# Minibinder variants against the repressor AseR

The target is the HTH-type transcriptional repressor AseR from Gammaproteobacteria.

Target sequence: MDARSTVPEYEIDEPSAGFSPIVLFRALSDELRLITLLLIRRERELCVCELTEAFEVSQPKVSRHLAILRDTGLVATERRGQWVYYSINPDLPAWVLRVLDETAAHNEALIQSPLAKLGALAERSAPRCS

Starting binder: GTLELYPLYPNEPFARYTTDDGNTYWFFLNNYGEEPPEDSSLYTYTYVDDNDEEEEFTARDPEEALRRIIREILRRQ

The two are predicted to dock like this:
């Protein structure tokens, strides 16, 4: 039972052992990693080439931040041909997803530019990662 | 320092080196699966530090790549 009656329903009795808040907030303390997580949450999955285009930074730099996110357990990976696709780890506890969703809902400007670039890629006829 | 290794895969790091004071370096094999120029046995690698600064370099294999760069990192300290 939530002690604050005006707060949305939260699962306050769930074990907190599912994910460390310190690990979460350390991972999110970088602007690129935060935006990457928010984009992946919105798009369901993205690969390194799509993120490279969206951020206009080198592939090794994007890959470094994705590897950090993977090593924390925030994202899961799937290999498809020569590309790795990143999605939000489906085993994350709901409170972590709520942090991401609340951040996105109140900070839409943060992802506006890279999201627009992803949209432009999707409107092309060419394969996204090929 | 601590060295963590990953299986080689295109566009993924193959190692992470963490110094005793917590600085990290991520290592990539550029153009994984492609052969080096015919007159060279060297492959191109990239490492990226905590400031997203990257440097390309060449080495014969991943072990040599790591040994050389880790030695250089330790020398700078």
């Amino acid at each position: 039972m939530d002690a604050r009656s005006t707060v949305p329903e939260y699962e306050i009795d769930e074990p907190s052992a599912g994910f460390s808040p310190i690990v979460l907030f350390r991972a999110l303390s970088d602007e690129l990693r935060l935006i990457t997580l928010l984009l992946i949450r919105r798009e369901r999955e993205l690969c390194v080439c799509e993120l490279t285009e969206a951020f206009e930074v080198s592939q090794p730099k994007v890959s470094r931040h994705l590897a950090i996110l993977r090593d924390t357990g925030l994202v899961a990976t799937e290999r498809r041909g020569q590309w790795v696709y990143y999605s939000i780890n489906p085993d994350l506890p709901a409170w972590v997803l709520r942090v991401l969703d609340e951040t996105a809902a109140h900070n839409e400007a943060l992802i506006q530019s890279p999201l627009a670039k992803l949209g432009a890629l999707a409107e092309r006829s060419a394969p996204r990662c090929s | 320092g601590t060295l963590e290794l990953y299986p080689l895969y295109p566009n993924e790091p193959f190692a992470r080196y963490t110094t005793d004071d917590g600085n990290t370096y991520w290592f990539f094999l550029n153009n994984y699966g492609e052969e080096p120029p015919e007159d060279s046995s060297l492959y191109t690698y990239t490492y990226v530090d905590d400031n997203d600064e990257e440097e390309e370099f060449t080495a014969r294999d991943p072990e040599e790549a790591l040994r050389r760069i880790i030695r250089e990192i330790l020398r700078r300290q």

Every structure and every effect on binding described here is a computational prediction, not a measurement.

## 1. Pro13→Tyr + Asp52→Glu

This variant underperforms badly in silico. In the starting binder, loop residue Pro13 rests against the target's Ala67, while strand residue Asp52 forms a salt bridge with target Arg64 and hydrogen bonds to Lys61 and His65. The variant has no reliable bound structure, so it is unclear whether the bulkier ring or the longer acid is responsible.

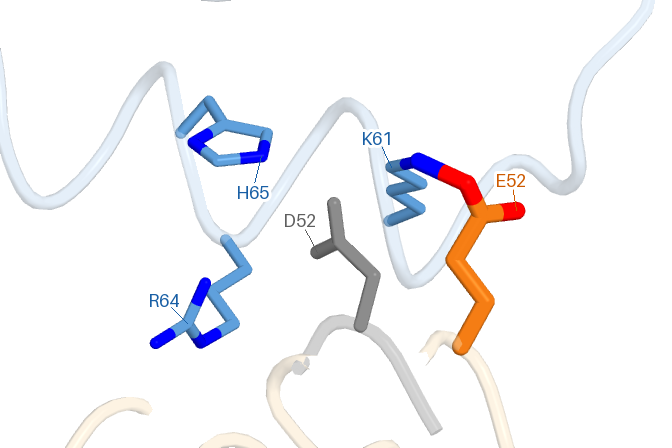
Asp52→Glu beside target Lys61, Arg64 and His65, with the old side chain gray, the new one orange and target residues blue. These views use one predicted model apiece and draw its polar contacts as dashes; some don't hold up in repeat predictions, and the text doesn't count them.

## 2. Asn11→Gly + Val48→Ile

The predicted effect is positive, and this becomes the parent sequence. Gly11 gives up asparagine's side-chain contacts with target Val48 and Gln59, but its backbone hydrogen bonds to Gln59 and Ser63. On a binder strand, the larger Ile48 keeps valine's contacts with target Pro60 and Arg64 and also reaches Lys61.

The binder's loop contacts shift too: Pro10 meets target Trp83, and Glu12 loses its salt bridge to target Arg70. Loop flexibility, fuller packing or both could explain the gain.

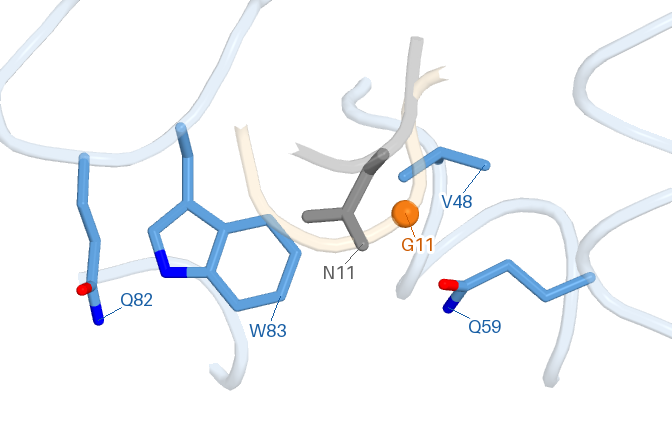
Asn11→Gly with target Val48, Gln59, Gln82 and Trp83.

## 3. Glu12→Asp + Glu54→Tyr

The pair comes out behind in the prediction. Asp12 forms a salt bridge with target Arg70 and keeps the hydrogen bond to Tyr86, but no longer lies against that residue. Tyr54, on a strand, touches target Ser58 and Pro60 without glutamate's hydrogen bond to Ser58. Binder Pro10 also loses target Gln82 and Trp83, and the added salt bridge apparently cannot cover these losses.

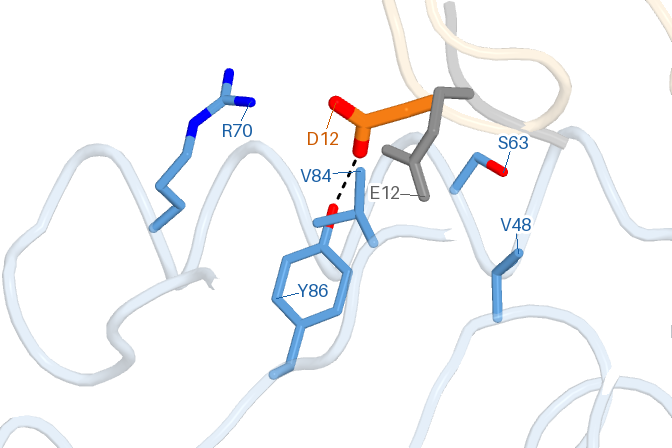
Glu12→Asp with target Arg70, Val84 and Tyr86.

## 4. Pro10→Ala + Asp21→Leu + Pro62→Ile

This variant is expected to be a stronger binder, and all three changes carry forward. Ala10 still sits against target Gln82 and Trp83 and adds a backbone-to-backbone hydrogen bond with Gln82. Unlike proline, alanine has an amide hydrogen to donate and leaves the backbone freer. Binder Tyr9 and Tyr32 now meet Gln82 as well.

Positions 21, in a loop, and 62, in the helix, make no lasting target contact before or after. Ala10 is thus the likeliest contributor, though it is not tested alone.

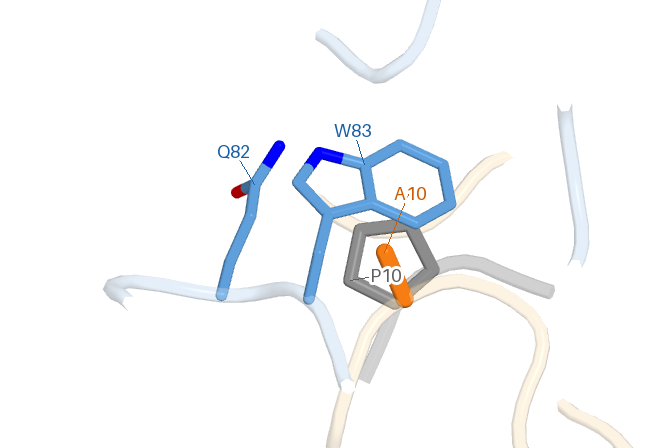
Pro10→Ala next to target Gln82 and Trp83.

## 5. Glu12→Asp + Asp50→Leu

Here the predicted effect is strongly negative. Asp12 again pairs with target Arg70, but stops nestling against Val84 and Tyr86. In its loop, Asp50 holds target Arg64 through a salt bridge and a backbone hydrogen bond, whereas Leu50 makes no stable contact. Binder Asp52 also loses its bond to target His65. Since Asp12 appears in the milder loss of variant 3, removing the acid at 50 probably accounts for the extra damage.

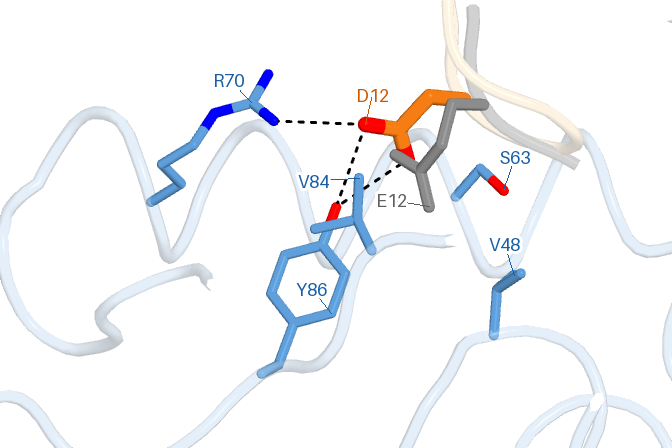
Glu12→Asp among target Ser63, Arg70, Val84 and Tyr86.

## 6. Ala10→Pro + Gly11→Asn + Ser40→Thr

The variant underperforms the parent sequence in silico. Pro10 loses the backbone bond to target Gln82 and the contact with Trp83, while Asn11 regains its side-chain contacts with target Val48 and Gln59. Loop position 40 stays out of the interface. Restoring the starting residues at 10 and 11 suggests that this loop's backbone fit matters more than extra side-chain contacts.

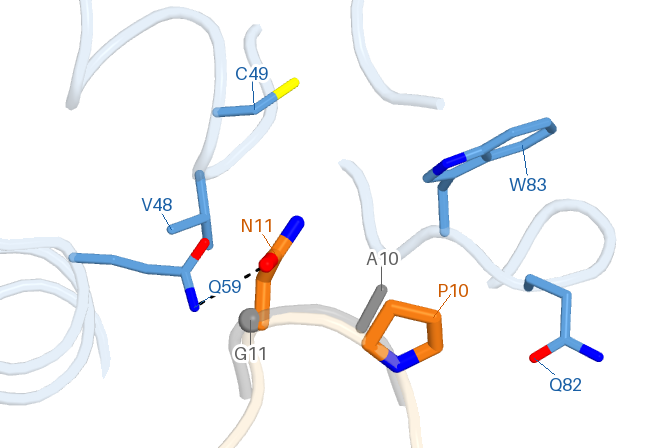
Gly11→Asn and Ala10→Pro with target Val48, Gln59, Gln82 and Trp83.

## 7. Asp50→Gln + Asp52→Arg

A much weaker binder is expected. Both of the parent's aspartates form salt bridges with target Arg64. Neutral Gln50 only grazes it, and Arg52, although it finds target Asp30, puts a positive charge close to Arg64. Trading attraction for repulsion at this basic patch plausibly explains the drop.

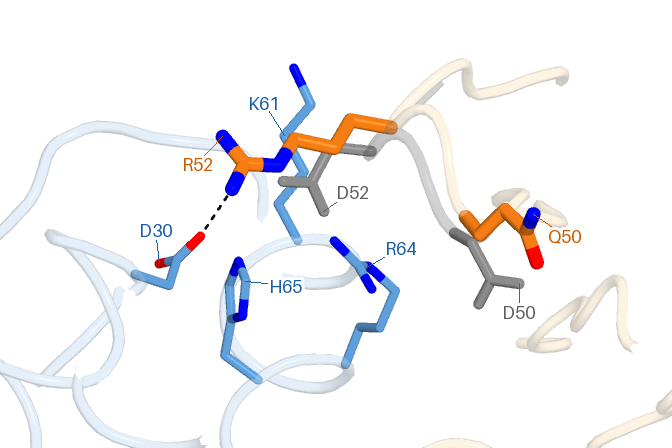
Asp52→Arg and Asp50→Gln with target Asp30, Lys61, Arg64 and His65.

## 8. Gly11→Gln + Ile48→Val

This combination falls behind in the prediction. Gln11 touches target Val48, Gln59 and Trp83, considerably more than glycine does, while the binder's shortened Val48 no longer reaches target Lys61. As with asparagine, a side chain at 11 adds contacts without a better overall result, but the cost here could equally come from losing isoleucine.

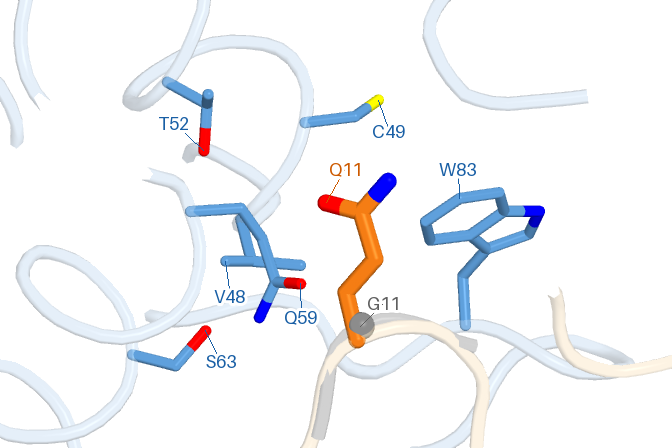
Gly11→Gln with target Val48, Gln59, Ser63 and Trp83.

## 9. Glu12→Lys + Arg16→Ser + Tyr32→Phe

In silico, this variant underperforms by a wide margin. In the parent sequence, Glu12 hydrogen bonds to target Tyr86, strand residue Arg16 pairs with target Asp71, and loop residue Tyr32 leans on target Gln82. The changes reverse one charge, remove another and delete a hydroxyl. No dependable complex is predicted, so their individual effects are unknown.

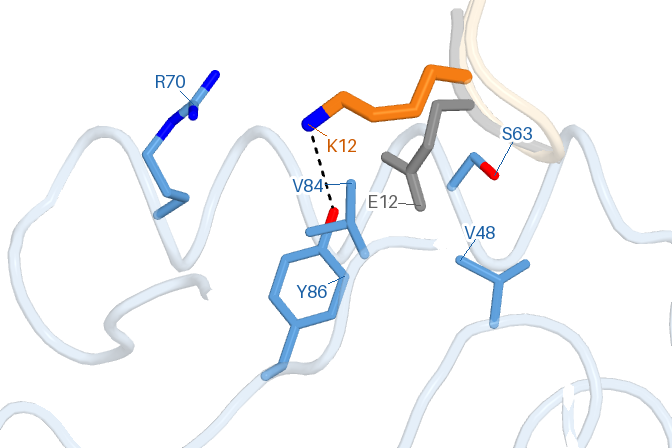
Glu12→Lys near target Arg70, Val84 and Tyr86.

## 10. Phe28→Arg + Asp50→Glu

The predicted effect is large and negative, and the binder's placement becomes uncertain. The parent's Phe28, on a strand, covers target Pro60 and Ser63. Arginine would bring positive charge toward a helix already carrying Lys61 and Arg64. Glu50 keeps the acid, but its extra length might disturb the pairing with target Arg64.

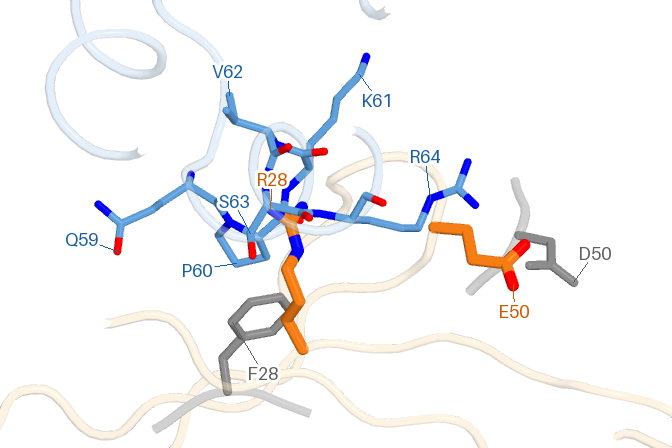
Phe28→Arg and Asp50→Glu, laid onto the parent's pose, with target Pro60, Ser63 and Arg64.

## 11. Glu4→Tyr + Arg16→Asp + Tyr32→Ser

These changes are expected to give a weaker binder. Asp16 loses arginine's salt bridge to target Asp71, as one would expect of an acid, and the small Ser32 no longer reaches target Gln82. Strand position 4 has no persistent contact with either residue in place. Both lost interactions may contribute.

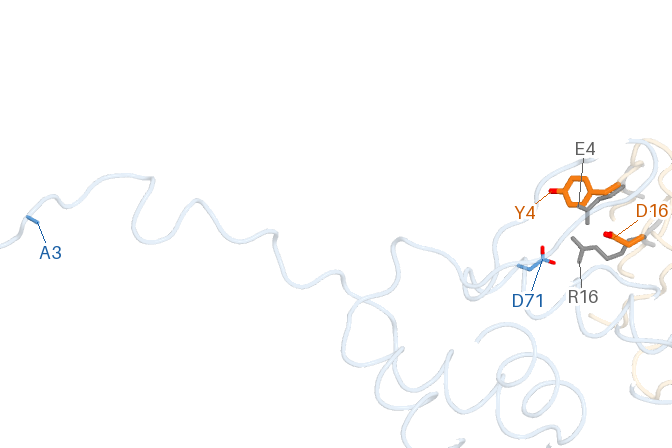
Arg16→Asp and Glu4→Tyr with target Ala3 and Asp71.

## 12. Tyr32→Asn + Asp52→Leu

The variant comes out far behind in the prediction. Asn32 leaves target Gln82 and merely brushes Trp83. Leu52 lies against target Lys61 and Arg64, but cannot reproduce aspartate's salt bridge to Arg64 or hydrogen bond to His65. Binder Ile48 and Asp50 each lose an interaction with Arg64 too, suggesting that Asp52 helps organize this whole patch.

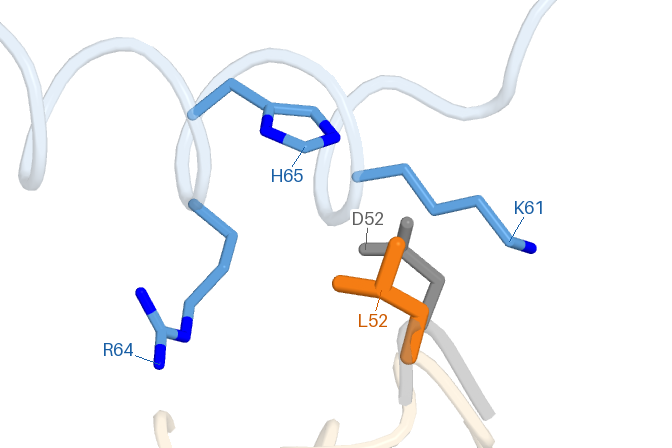
Asp52→Leu with target Lys61, Arg64 and His65.

## 13. Tyr9→Phe + Ile48→Glu

This pair underperforms heavily in silico and yields no trustworthy binding geometry. The parent's Tyr9, in the loop, lies across target Arg79, Gln82 and Val84, and phenylalanine keeps that ring without its hydroxyl. Glu48 is the more drastic change, placing a charge where isoleucine fits against target Pro60, Lys61 and Arg64. Nearby positive charges do not necessarily make a packing position suit an acid, though either change could be at fault.

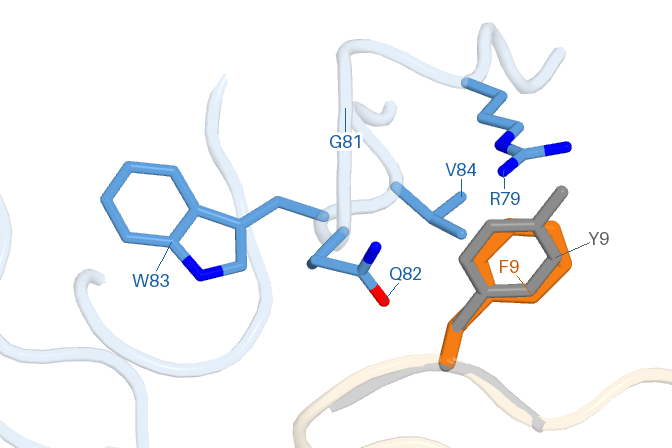
Tyr9→Phe with target Arg79, Gln82 and Val84.

## 14. Tyr9→Glu + Asp49→Lys

The prediction is for a far weaker binder. Glu9 stays against target Arg79 and Val84 and adds a salt bridge to Arg79, but loses Gln82. Strand residue Asp49 bonds to target Arg64 through its backbone, while Lys49 makes only slight contact. Lysine's positive charge may push this segment away from the arginine.

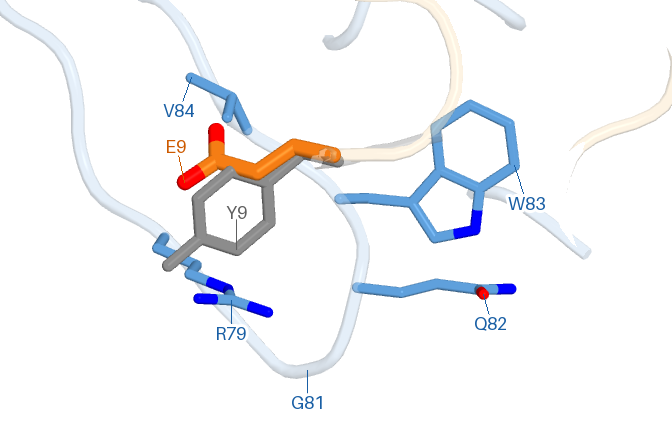
Tyr9→Glu beside target Arg79, Gln82 and Val84.

## 15. Tyr9→Glu + Thr46→Lys

The predicted effect is negative. Glu9 again exchanges contact with target Gln82 for the Arg79 salt bridge. On its strand, Thr46 sits against target Pro60, which the long, charged Lys46 hardly meets. Because variant 14 shares Glu9 and fares worse, lysine appears more costly at 49 than at 46. The effect of Glu9 alone remains unknown.

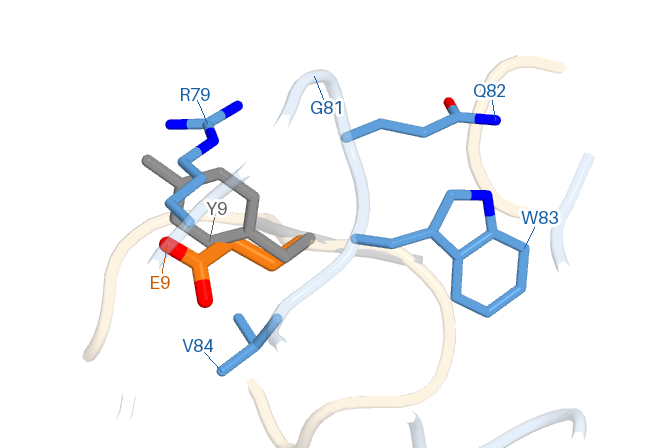
Tyr9→Glu with target Arg79, Gly81, Gln82 and Val84.

## 16. Asp49→Tyr + Glu54→Asp

This variant lands well behind the parent sequence in the prediction, by a large margin. Tyr49 replaces an acid next to target Arg64 with a bulky ring, and Asp54 shortens the side chain that hydrogen bonds to target Ser58. Either might loosen the interface, but the modelled complex is too uncertain to show how.

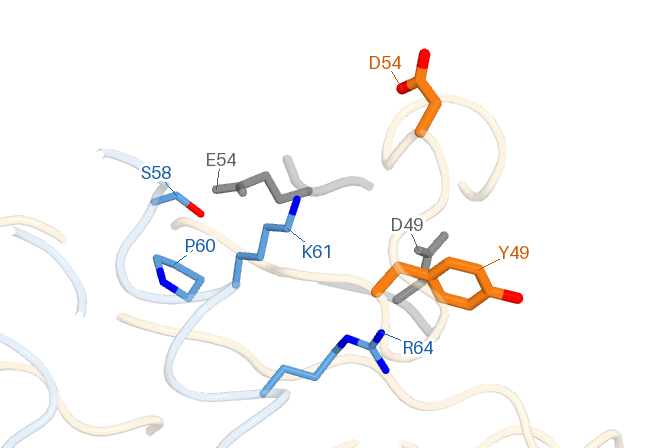
Glu54→Asp and Asp49→Tyr, laid onto the parent's pose, with target Ser58, Pro60, Lys61 and Arg64.

## 17. Trp26→Tyr + Ile62→Pro

The variant outperforms the parent sequence in silico, and both changes are kept. On its strand, Trp26 touches only target Arg64 in the parent, whereas Tyr26 meets both Arg64 and Ala67. The smaller ring may settle better against the target helix. Position 62 returns to proline and still makes no lasting contact, though an indirect effect through the binder's fold is possible.

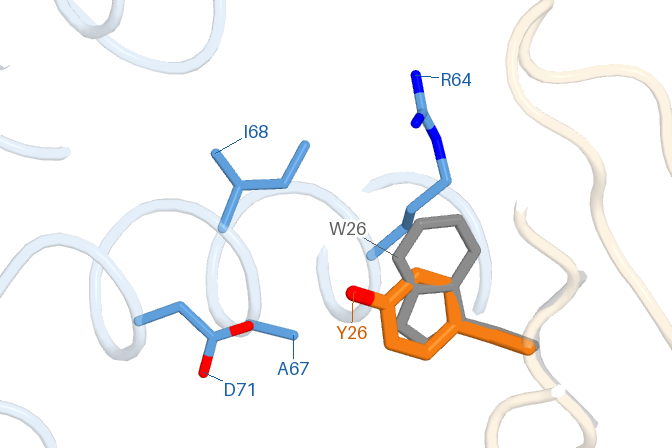
Trp26→Tyr with target Arg64, Ala67, Ile68 and Asp71.

## What the predictions favor

Variant 17 is the best design overall. It has a confidently modelled interface and is predicted to be far better than the start, from which it differs by Pro10→Ala + Asn11→Gly + Asp21→Leu + Trp26→Tyr + Val48→Ile.

Final binder: GTLELYPLYAGEPFARYTTDLGNTYYFFLNNYGEEPPEDSSLYTYTYIDDNDEEEEFTARDPEEALRRIIREILRRQ

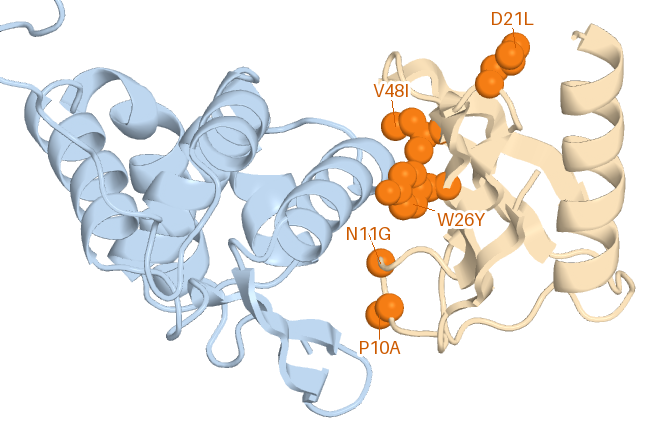
The final complex, with the target pale blue, the binder pale orange and side chains that differ from the start as orange spheres.

Changes always come in groups here, so preferences at single positions are inferences. Around the target's Lys61, Arg64 and His65, the predictions favor short acids at binder positions 49, 50 and 52. Every variant replacing one of them does much worse, even with glutamate. The same target helix appears to suit nonpolar or aromatic packing from binder Ile48, Phe28 and Tyr26, with Thr46 against target Pro60.

In the binder's loop, small residues are favored: Ala10 and Gly11 bond through their backbones to target Gln82 and Ser63. Around them, binder Tyr9 covers target Arg79, Gln82 and Val84, Tyr32 supports Gln82, and Glu12 bonds to Tyr86. Binder Arg16 and Glu54 supply polar partners for target Asp71 and Ser58.

The predictions argue against positive charge facing the target's basic helix, against proline at binder position 10, and against giving up an existing fit merely to add a salt bridge or a larger side chain.